# Varying a nanobody against a bacteriocin immunity protein

Our target was a bacterial bacteriocin immunity protein: MKNNKFFNKILELTETALATPEIKKDKNLCEILEKVKDSAAKGEFYYDYKKEFQPAISGFTIRNGFSTPKVLLELLAEVKTPKAWSGL

Our starting binder was this nanobody: EVQLVESGGGLVQPGGSLTLSCAASGFTDDDDPNAWYRQAPGKKRELVAGILFYDELYYDDSVKGRFTISRDNAKNSVYLQMNSLRAEDTAVYYCARSIFDGDPYSRNVWGQGTLVTVSS

Predicted starting complex, target first:
């Protein structure tokens, strides 16, 4: 209940990121973004237990001329805030 | 306006060491990614090392174990410690800082470059 706004925000951010031409070229980042999107669509928190999300954004940044879409930073901040994910 | 100034380049023998410095001026964010690039004659500019988001470090495979990137936010400076230098490390080294200034993408600010020559 309290997290409907949160999951809708994650859905919007992931859909924006997956529509971004430079991101579409990065298969690894797209696979992770799909996982985050799918979890949010189910109303489930995404927990990055494999610690793969930040390295995927970093790998994209390295390959994208050291330039980062703001939407990826917004997503990274949301995944890195465990208290928001706990539902307290 | 952000400006970057590199220093510390020079002539060094193979196996030697150098420390490159990159001093930033203007408004900066402690969380901005920082990178060192290099460009050898006749080659494309390549990323050597970086400090990315949440202080994640990146090194090109050719420099791993020999180069160390670090940051001193109090001095608004980024460093590249270069050890066990080889002739193939000869290049102009550029500091870059990735900043947001109102665009949905970050952009790079570049220094003027500092020449490192590794030769007998």
């Amino acid at each position: 209940m309290k997290n409907n706004k949160f999951f809708n925000k994650i859905l919007e951010l992931t859909e924006t990121a997956l529509a971004t031409p430079e991101i579409k070229k990065d298969k690894n980042l797209c696979e992770i973004l799909e996982k985050v999107k799918d979890s949010a669509a189910k109303g489930e928190f995404y927990y990055d237990y494999k610690k793969e999300f930040q390295p995927a954004i970093s790998g994209f940044t390295i390959r994208n001329g050291f330039s980062t879409p703001k939407v990826l930073l917004e997503l990274l901040a949301e995944v890195k805030t465990p208290k928001a994910w706990s539902g307290l | 306006e952000v400006q970057l100034v590199e220093s510390g380049g020079g002539l060094v023998q193979p196996g030697g060491s150098l420390t490159l410095s990159c001093a930033a001026s203007g408004f900066t964010d402690d969380d901005d990614p920082n990178a060192w690039y290099r460009q050898a004659p006749g080659k494309k500019r390549e990323l050597v090392a970086g400090i990315l988001f949440y202080d994640e470090l990146y090194y090109d495979d050719s420099v791993k174990g020999r180069f160390t990137i670090s940051r001193d936010n109090a001095k608004n400076s980024v460093y590249l410690q270069m050890n066990s230098l080889r002739a193939e490390d000869t290049a102009v080294y550029y500091c870059a800082r990735s900043i947001f200034d109102g665009d949905p993408y970050s952009r790079n600010v570049w220094g003027q470059g500092t020449l490192v020559t590794v030769s007998s």

Residues are numbered sequentially along each chain, without an antibody numbering scheme. Every structure and every effect on binding was computed rather than measured.

The site ran from a target helix bearing Q54 to I62, through a loop containing F66, to a helix bearing K70, L73 and L76, with E22 nearby. The binder's CDR2 lay against the helices, its CDR1 touched F66, and its CDR3 hydrogen-bonded along the loop's backbone.

1. We began with L52I/S98I. The binder's L52, in CDR2, touched target S58, T61, I62 and F66, while S98, in CDR3, lay against F66 and hydrogen-bonded to its backbone. This mutant was predicted to bind far more loosely than the start. No reliable pose emerged. Isoleucine cannot make serine's side-chain hydrogen bond, but either edit could have been responsible.

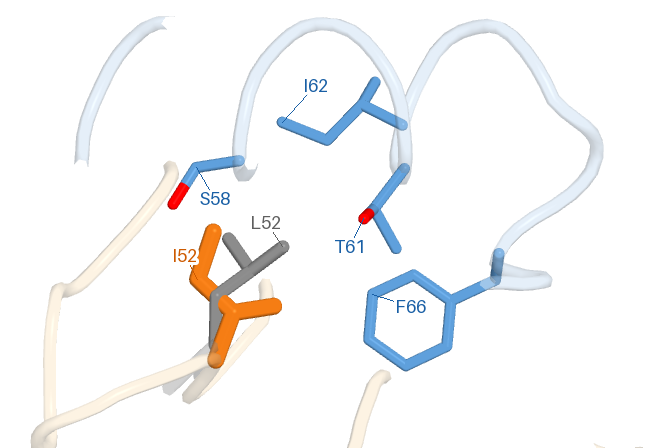
L52I beside target S58, T61, I62 and F66, with the old side chain gray, the new one orange and target residues blue. Each close-up shows one of several predicted models, with close polar atoms joined by dashes; the text counts only contacts that most of the models share.

2. S98L changed only that serine, the partner of target F66. Predicted engagement was greatly reduced relative to the start. The binder could not be placed with confidence; presumably the missing hydroxyl, the added bulk or both disturbed its fit against the loop.

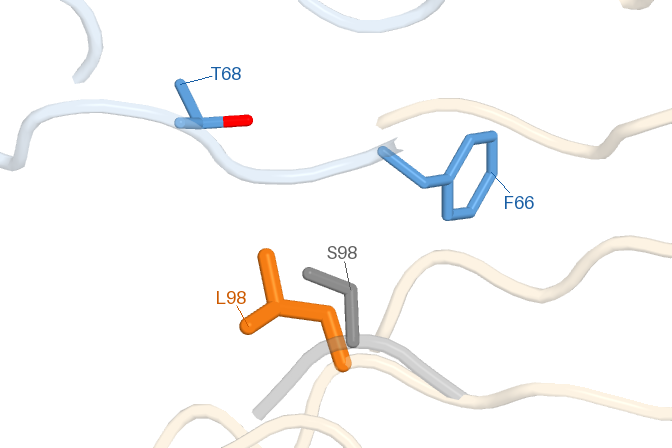
S98L laid onto the earlier pose, with target F66 and T68.

3. A35D replaced a CDR1 alanine that also rested on target F66. This binder was expected to stick far worse than the start. Its pose was uncertain, but burying a charge beside a phenyl ring would probably be costly.

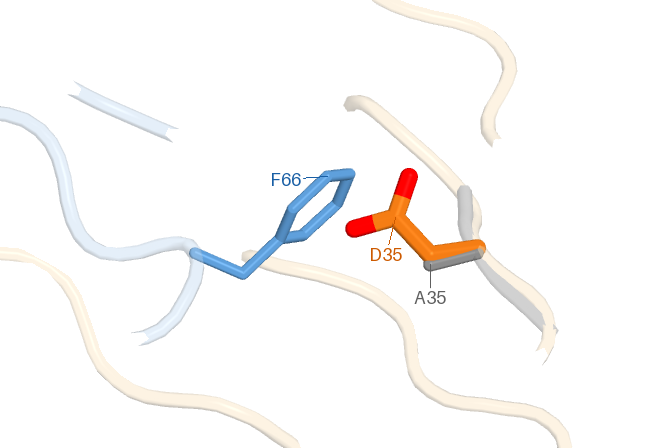
A35D superimposed on the earlier pose, beside target F66.

4. A35W/I51V put tryptophan at that same contact and shortened I51, a CDR2 residue that only grazed target F66. The sequence was predicted to bind more loosely than the start. There was no dependable pose to inspect. Tryptophan may have crowded F66, although the valine's share is unknown.

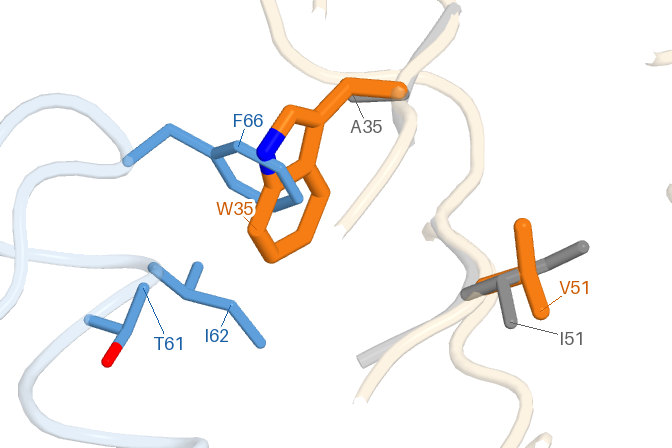
A35W/I51V laid onto the earlier pose, with target T61, I62 and F66.

5. A35I/Y54Q changed the alanine beside target F66 and a CDR2 tyrosine that touched target Q54, L76 and K80. Modelled engagement fell far below that of the start. The pose was unresolved. Crowding at position 35 would fit all three replacements there, but losing the tyrosine ring could also have mattered.

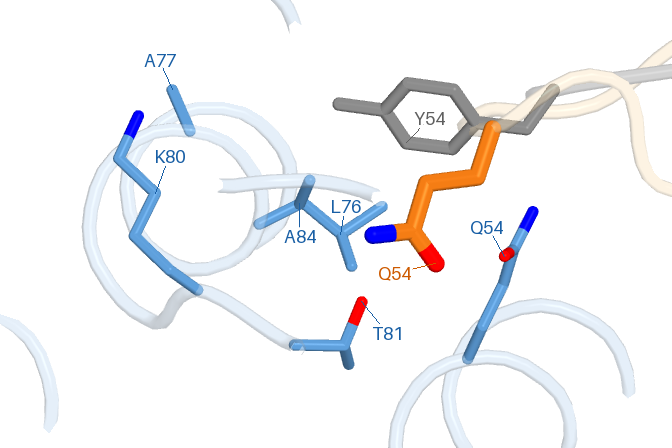
The binder's Y54Q edit near target Q54, L76, A77, K80, T81 and A84.

6. Y58D/Y105F altered two binder tyrosines. Y58, in CDR2, lay on target I62; Y105, in CDR3, touched target E22 and P69 and hydrogen-bonded to E22. This binder was predicted to stick far worse than the start. With two edits and no trustworthy pose, this mutant alone could not tell us why.

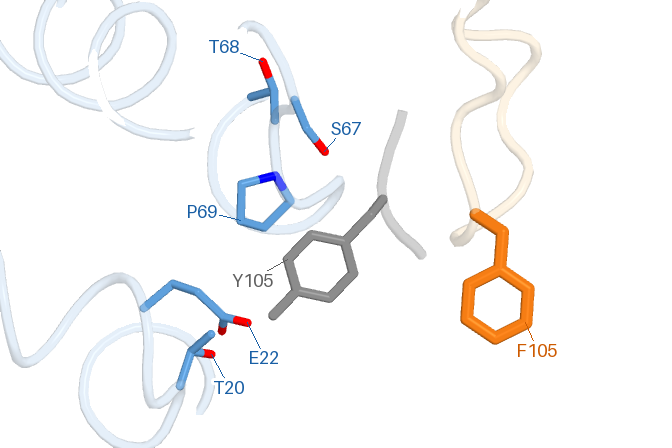
Y105F laid onto the earlier pose, with target T20, E22, S67, T68 and P69.

7. S98D/F100I changed the serine bonded to target F66 and a CDR3 phenylalanine resting on target K70 and L73. Computed binding was much looser than for the start. No convincing arrangement was found. Aspartate normally cannot donate a hydrogen bond as serine does, which may have contributed.

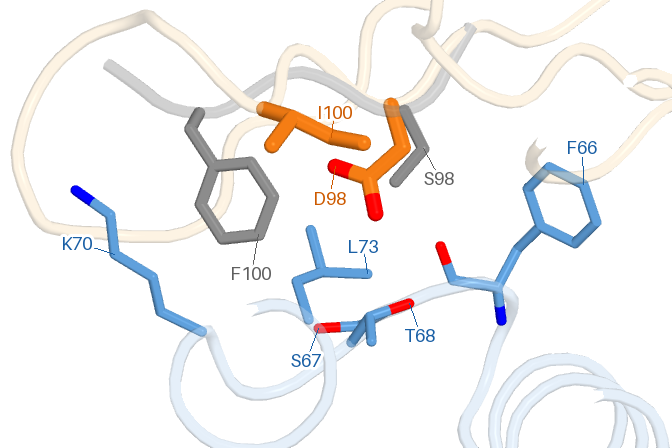
S98D/F100I superimposed on the earlier pose, with target F66, S67, T68, K70 and L73.

8. F100L swapped that ring on target K70 and L73 for leucine. Predicted engagement was comparable to the start, which remained the best design so far. Leucine kept only the L73 contact, while binder F53 gained one with target S58. An aromatic ring therefore seemed dispensable at position 100.

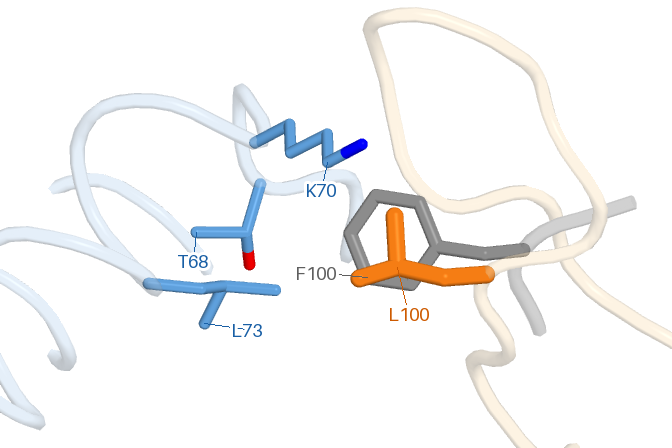
F100L with target T68, K70 and L73.

9. Y105D replaced the tyrosine that met target E22 and P69. The binder was expected to stick far worse than the start. Its placement was unreliable, but aspartate would plausibly both repel E22 and leave P69 uncovered.

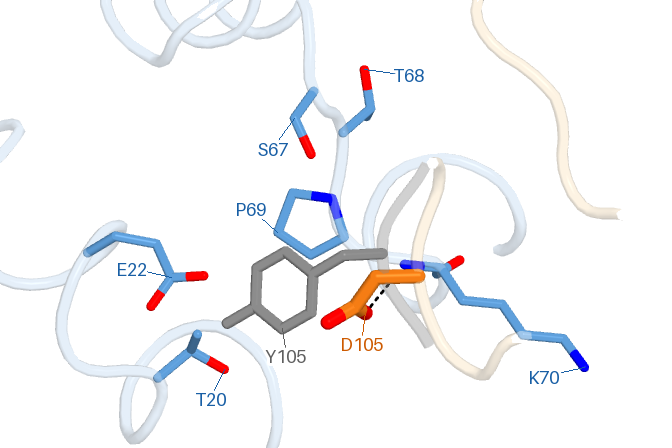
Y105D among target residues including T20, E22 and P69.

10. Y105F, now alone, removed just the hydroxyl that bonded to target E22. The sequence was predicted to bind more tightly than the start and became the best design so far. The ring kept E22 and P69 and added target T20, while binder F100 also reached P69. This patch apparently valued nonpolar packing over the hydrogen bond. Looking back, that made Y58D the likely problem in mutant 6.

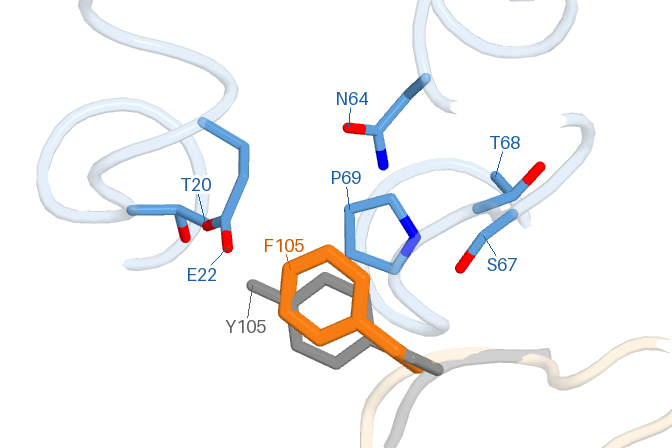
Y105F with target T20, E22, N64, S67, T68 and P69.

11. F105W/N108L enlarged the ring on target T20, E22 and P69 and replaced a CDR3 asparagine hydrogen-bonded to the backbone of target G65. Predicted engagement improved on the best design so far, and both edits were carried forward. Tryptophan additionally reached target F60, S67 and T68. L108 gave up the hydrogen bond and settled against F66, as did framework L47, while binder S98 lost its packing there. Broader nonpolar coverage probably helped, though we cannot credit either edit separately.

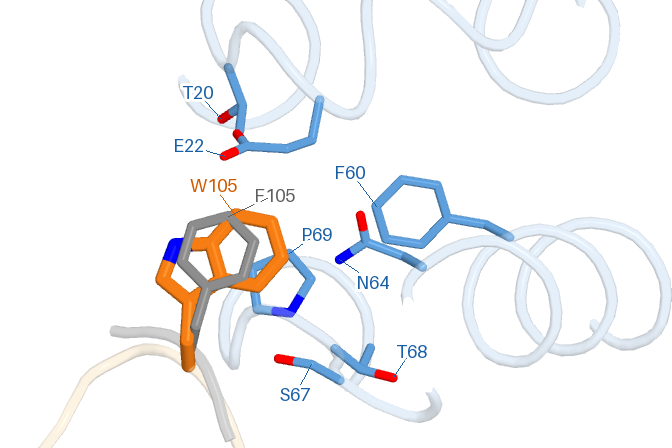
F105W with target T20, E22, F60, N64, S67, T68 and P69.

12. F100Q put a polar side chain where phenylalanine had touched target P69, K70 and L73. This binder was predicted to stick better than the best design so far, and the edit was kept. Q100 still touched L73, and its backbone hydrogen-bonded to K70. Binder F53 gained packing on target Q54 and S58 and a bond from its backbone to S58, while W105 left target T20. Since both new bonds used binder backbone, the benefit may have come from a subtle reseating.

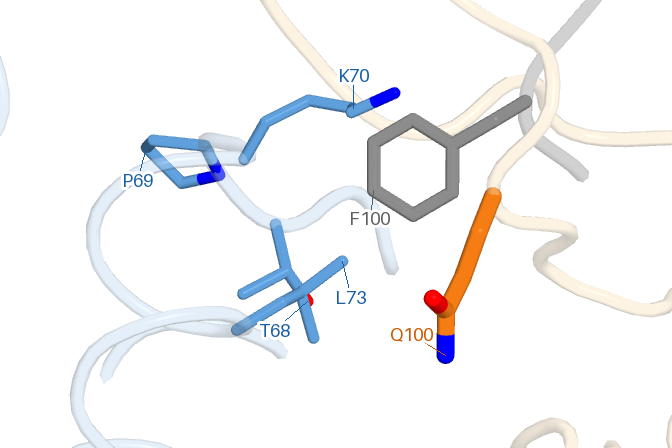
F100Q with target T68, P69, K70 and L73.

13. L52I/G102T changed the leucine on target S58, T61, I62 and F66, and a CDR3 glycine that scarcely reached target K70. Predicted binding was far looser than for the best design so far. Isoleucine lost T61, and threonine remained marginal. Binder D103 gained a salt bridge to K70, but hydrogen bonds from F53 to target S58 and from S106 to target S67 disappeared. Both mutants containing L52I fared badly, suggesting that leucine's shape mattered, although that edit was never isolated.

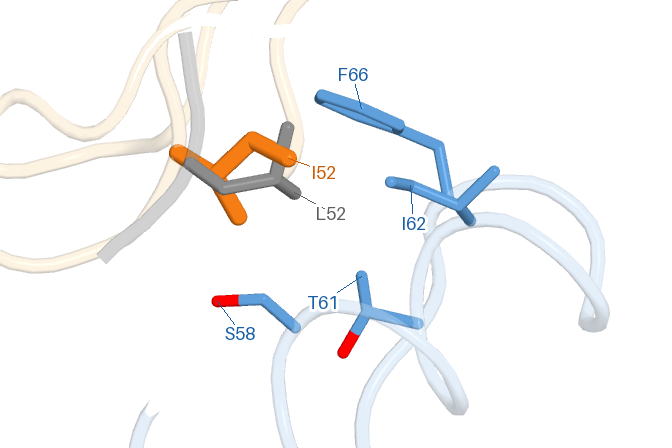
L52I with target S58, T61, I62 and F66.

14. Y58W/W105Y exchanged two binder rings: Y58 on target I62, and W105, which by then touched target E22, F60, N64, S67, T68 and P69. Modelled engagement dropped far below the best design so far. W58 still met I62, but Y105 packed only against P69, despite hydrogen-bonding to E22. The same two bonds to target S58 and S67 vanished. The shrunken footprint at 105 was a likely cause, though W58 may have contributed.

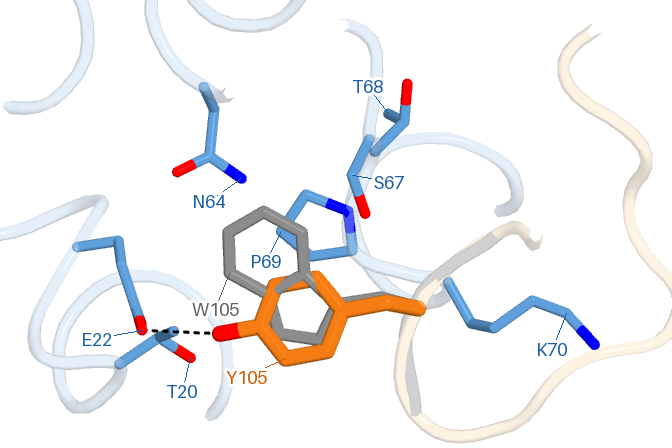
W105Y among target residues including E22, N64, S67 and P69.

15. Q100Y/P104E changed two CDR3 residues whose backbones bonded to target K70; Q100 also touched target L73. The binder was expected to stick worse than the best design so far. Y100 touched target T68, K70 and L73 and bonded to the T68 backbone, while E104 preserved its backbone bond. Binder W105 regained target T20. F53 picked up target T61 but lost its gains from mutant 12, so that reseating may have been undone, by either edit.

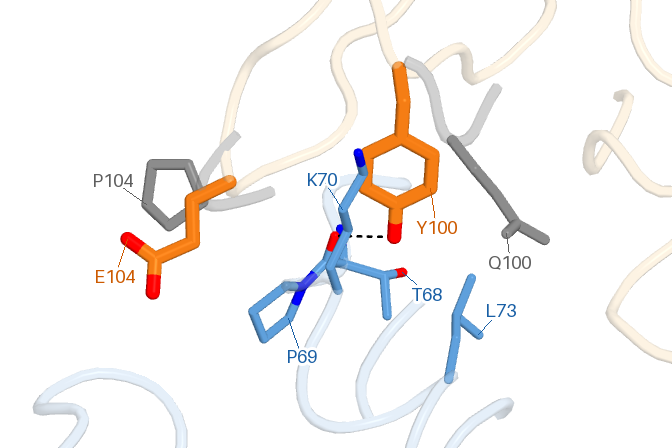
Q100Y/P104E with target T68, P69, K70 and L73.

16. F53Y added a hydroxyl to a CDR2 ring surrounded by target Q54, I57, S58, T68, L73 and L76. The sequence was predicted to bind more loosely than the best design so far. Tyrosine hydrogen-bonded to T68 and reached target T61, but lost its packing on Q54 and S58 and its backbone bond to S58. Accommodating the hydroxyl probably shifted the residue in this largely nonpolar pocket.

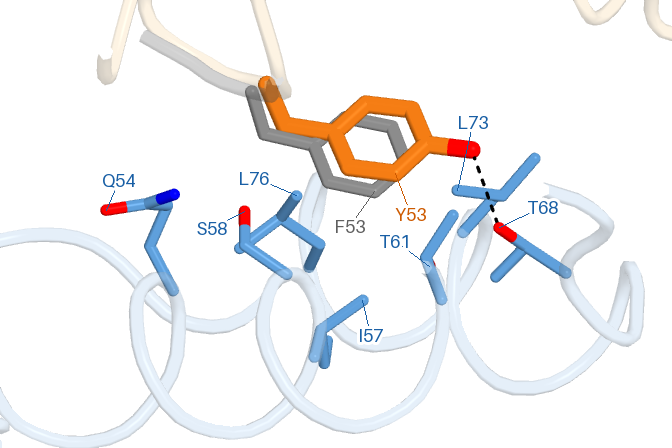
F53Y with target Q54, I57, S58, T61, T68, L73 and L76.

17. S98G removed the side chain that bonded to the backbone of target F66 and was again resting against that residue. Predicted engagement was reduced relative to the best design so far. Glycine made no lasting target contact. Taken with the larger replacements, this suggested a position suited to a small hydrogen-bond donor.

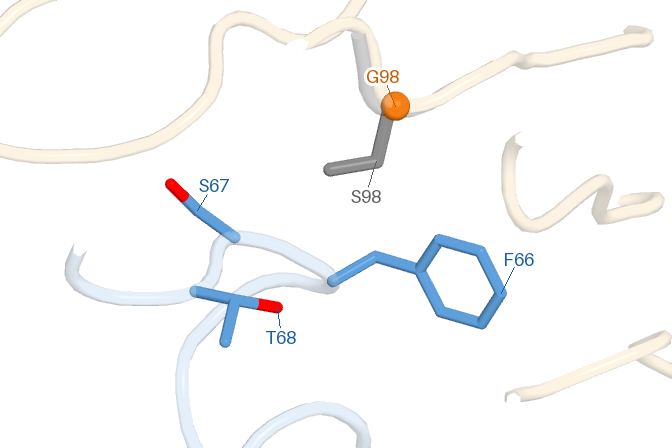
S98G with target F66, S67 and T68.

18. F53E put a charge in place of the ring nestled among target Q54, I57, S58, T68, L73 and L76. This binder was predicted to stick far worse than the best design so far. Glutamate kept only L73, L76 and the backbone bond to Q54. Elsewhere, the binder's G102 backbone bonded to target K70, and S98 lost its packing on target F66. A carboxylate presumably filled the greasy pocket poorly and was costly to bury.

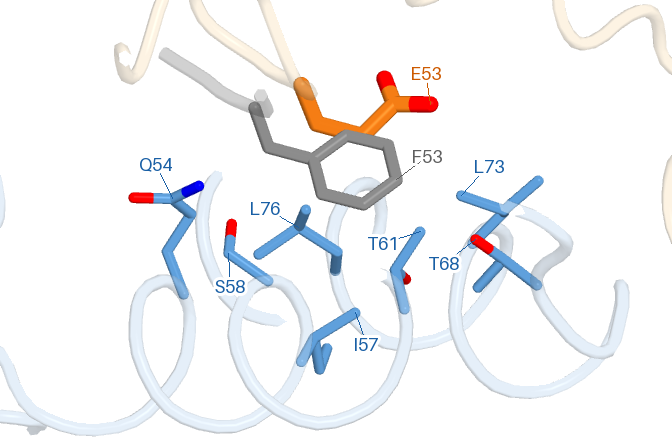
F53E with target Q54, I57, S58, T61, T68, L73 and L76.

The best design overall was mutant 12, carrying F100Q/Y105W/N108L relative to the start. It was predicted to bind far better than the start, with a confidently modelled interface.

Here is its sequence: EVQLVESGGGLVQPGGSLTLSCAASGFTDDDDPNAWYRQAPGKKRELVAGILFYDELYYDDSVKGRFTISRDNAKNSVYLQMNSLRAEDTAVYYCARSIQDGDPWSRLVWGQGTLVTVSS

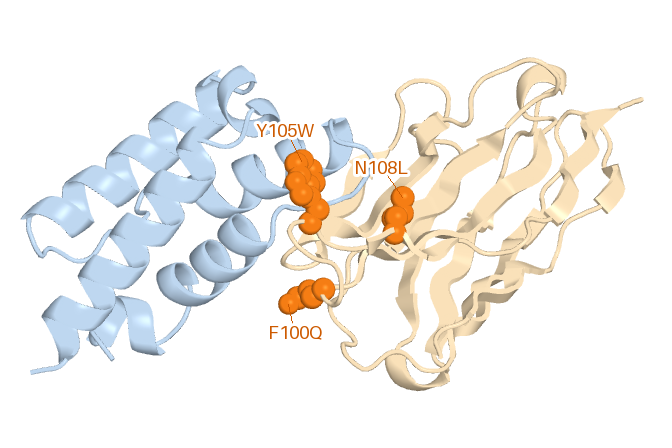
The whole final complex, with the target pale blue, the binder pale orange and the side chains of F100Q/Y105W/N108L as orange spheres.

So what does this target want from a binder? The predictions favored two aromatic anchors: phenylalanine at 53, against target I57, L73 and L76, and a large ring without a hydroxyl at 105, where the best design's tryptophan spanned target E22, F60 and the loop through P69. Around target F66, they favored small residues, alanine at 35 and a hydrogen-bonding serine at 98, with leucines at 52 and 108, although those two were tested only in paired edits. Binder Y58 covered target I62, and P104 and S106 held the target's backbone. Position 100 needed no ring, and glutamine did best there.

The predictions argued against acidic residues at 35, 53, 105 and probably 58, against bulk or glycine at 98, and probably against bulk at 35. They also disfavored buying a hydrogen bond at the price of packing, as tyrosine appeared to do at both 53 and 105.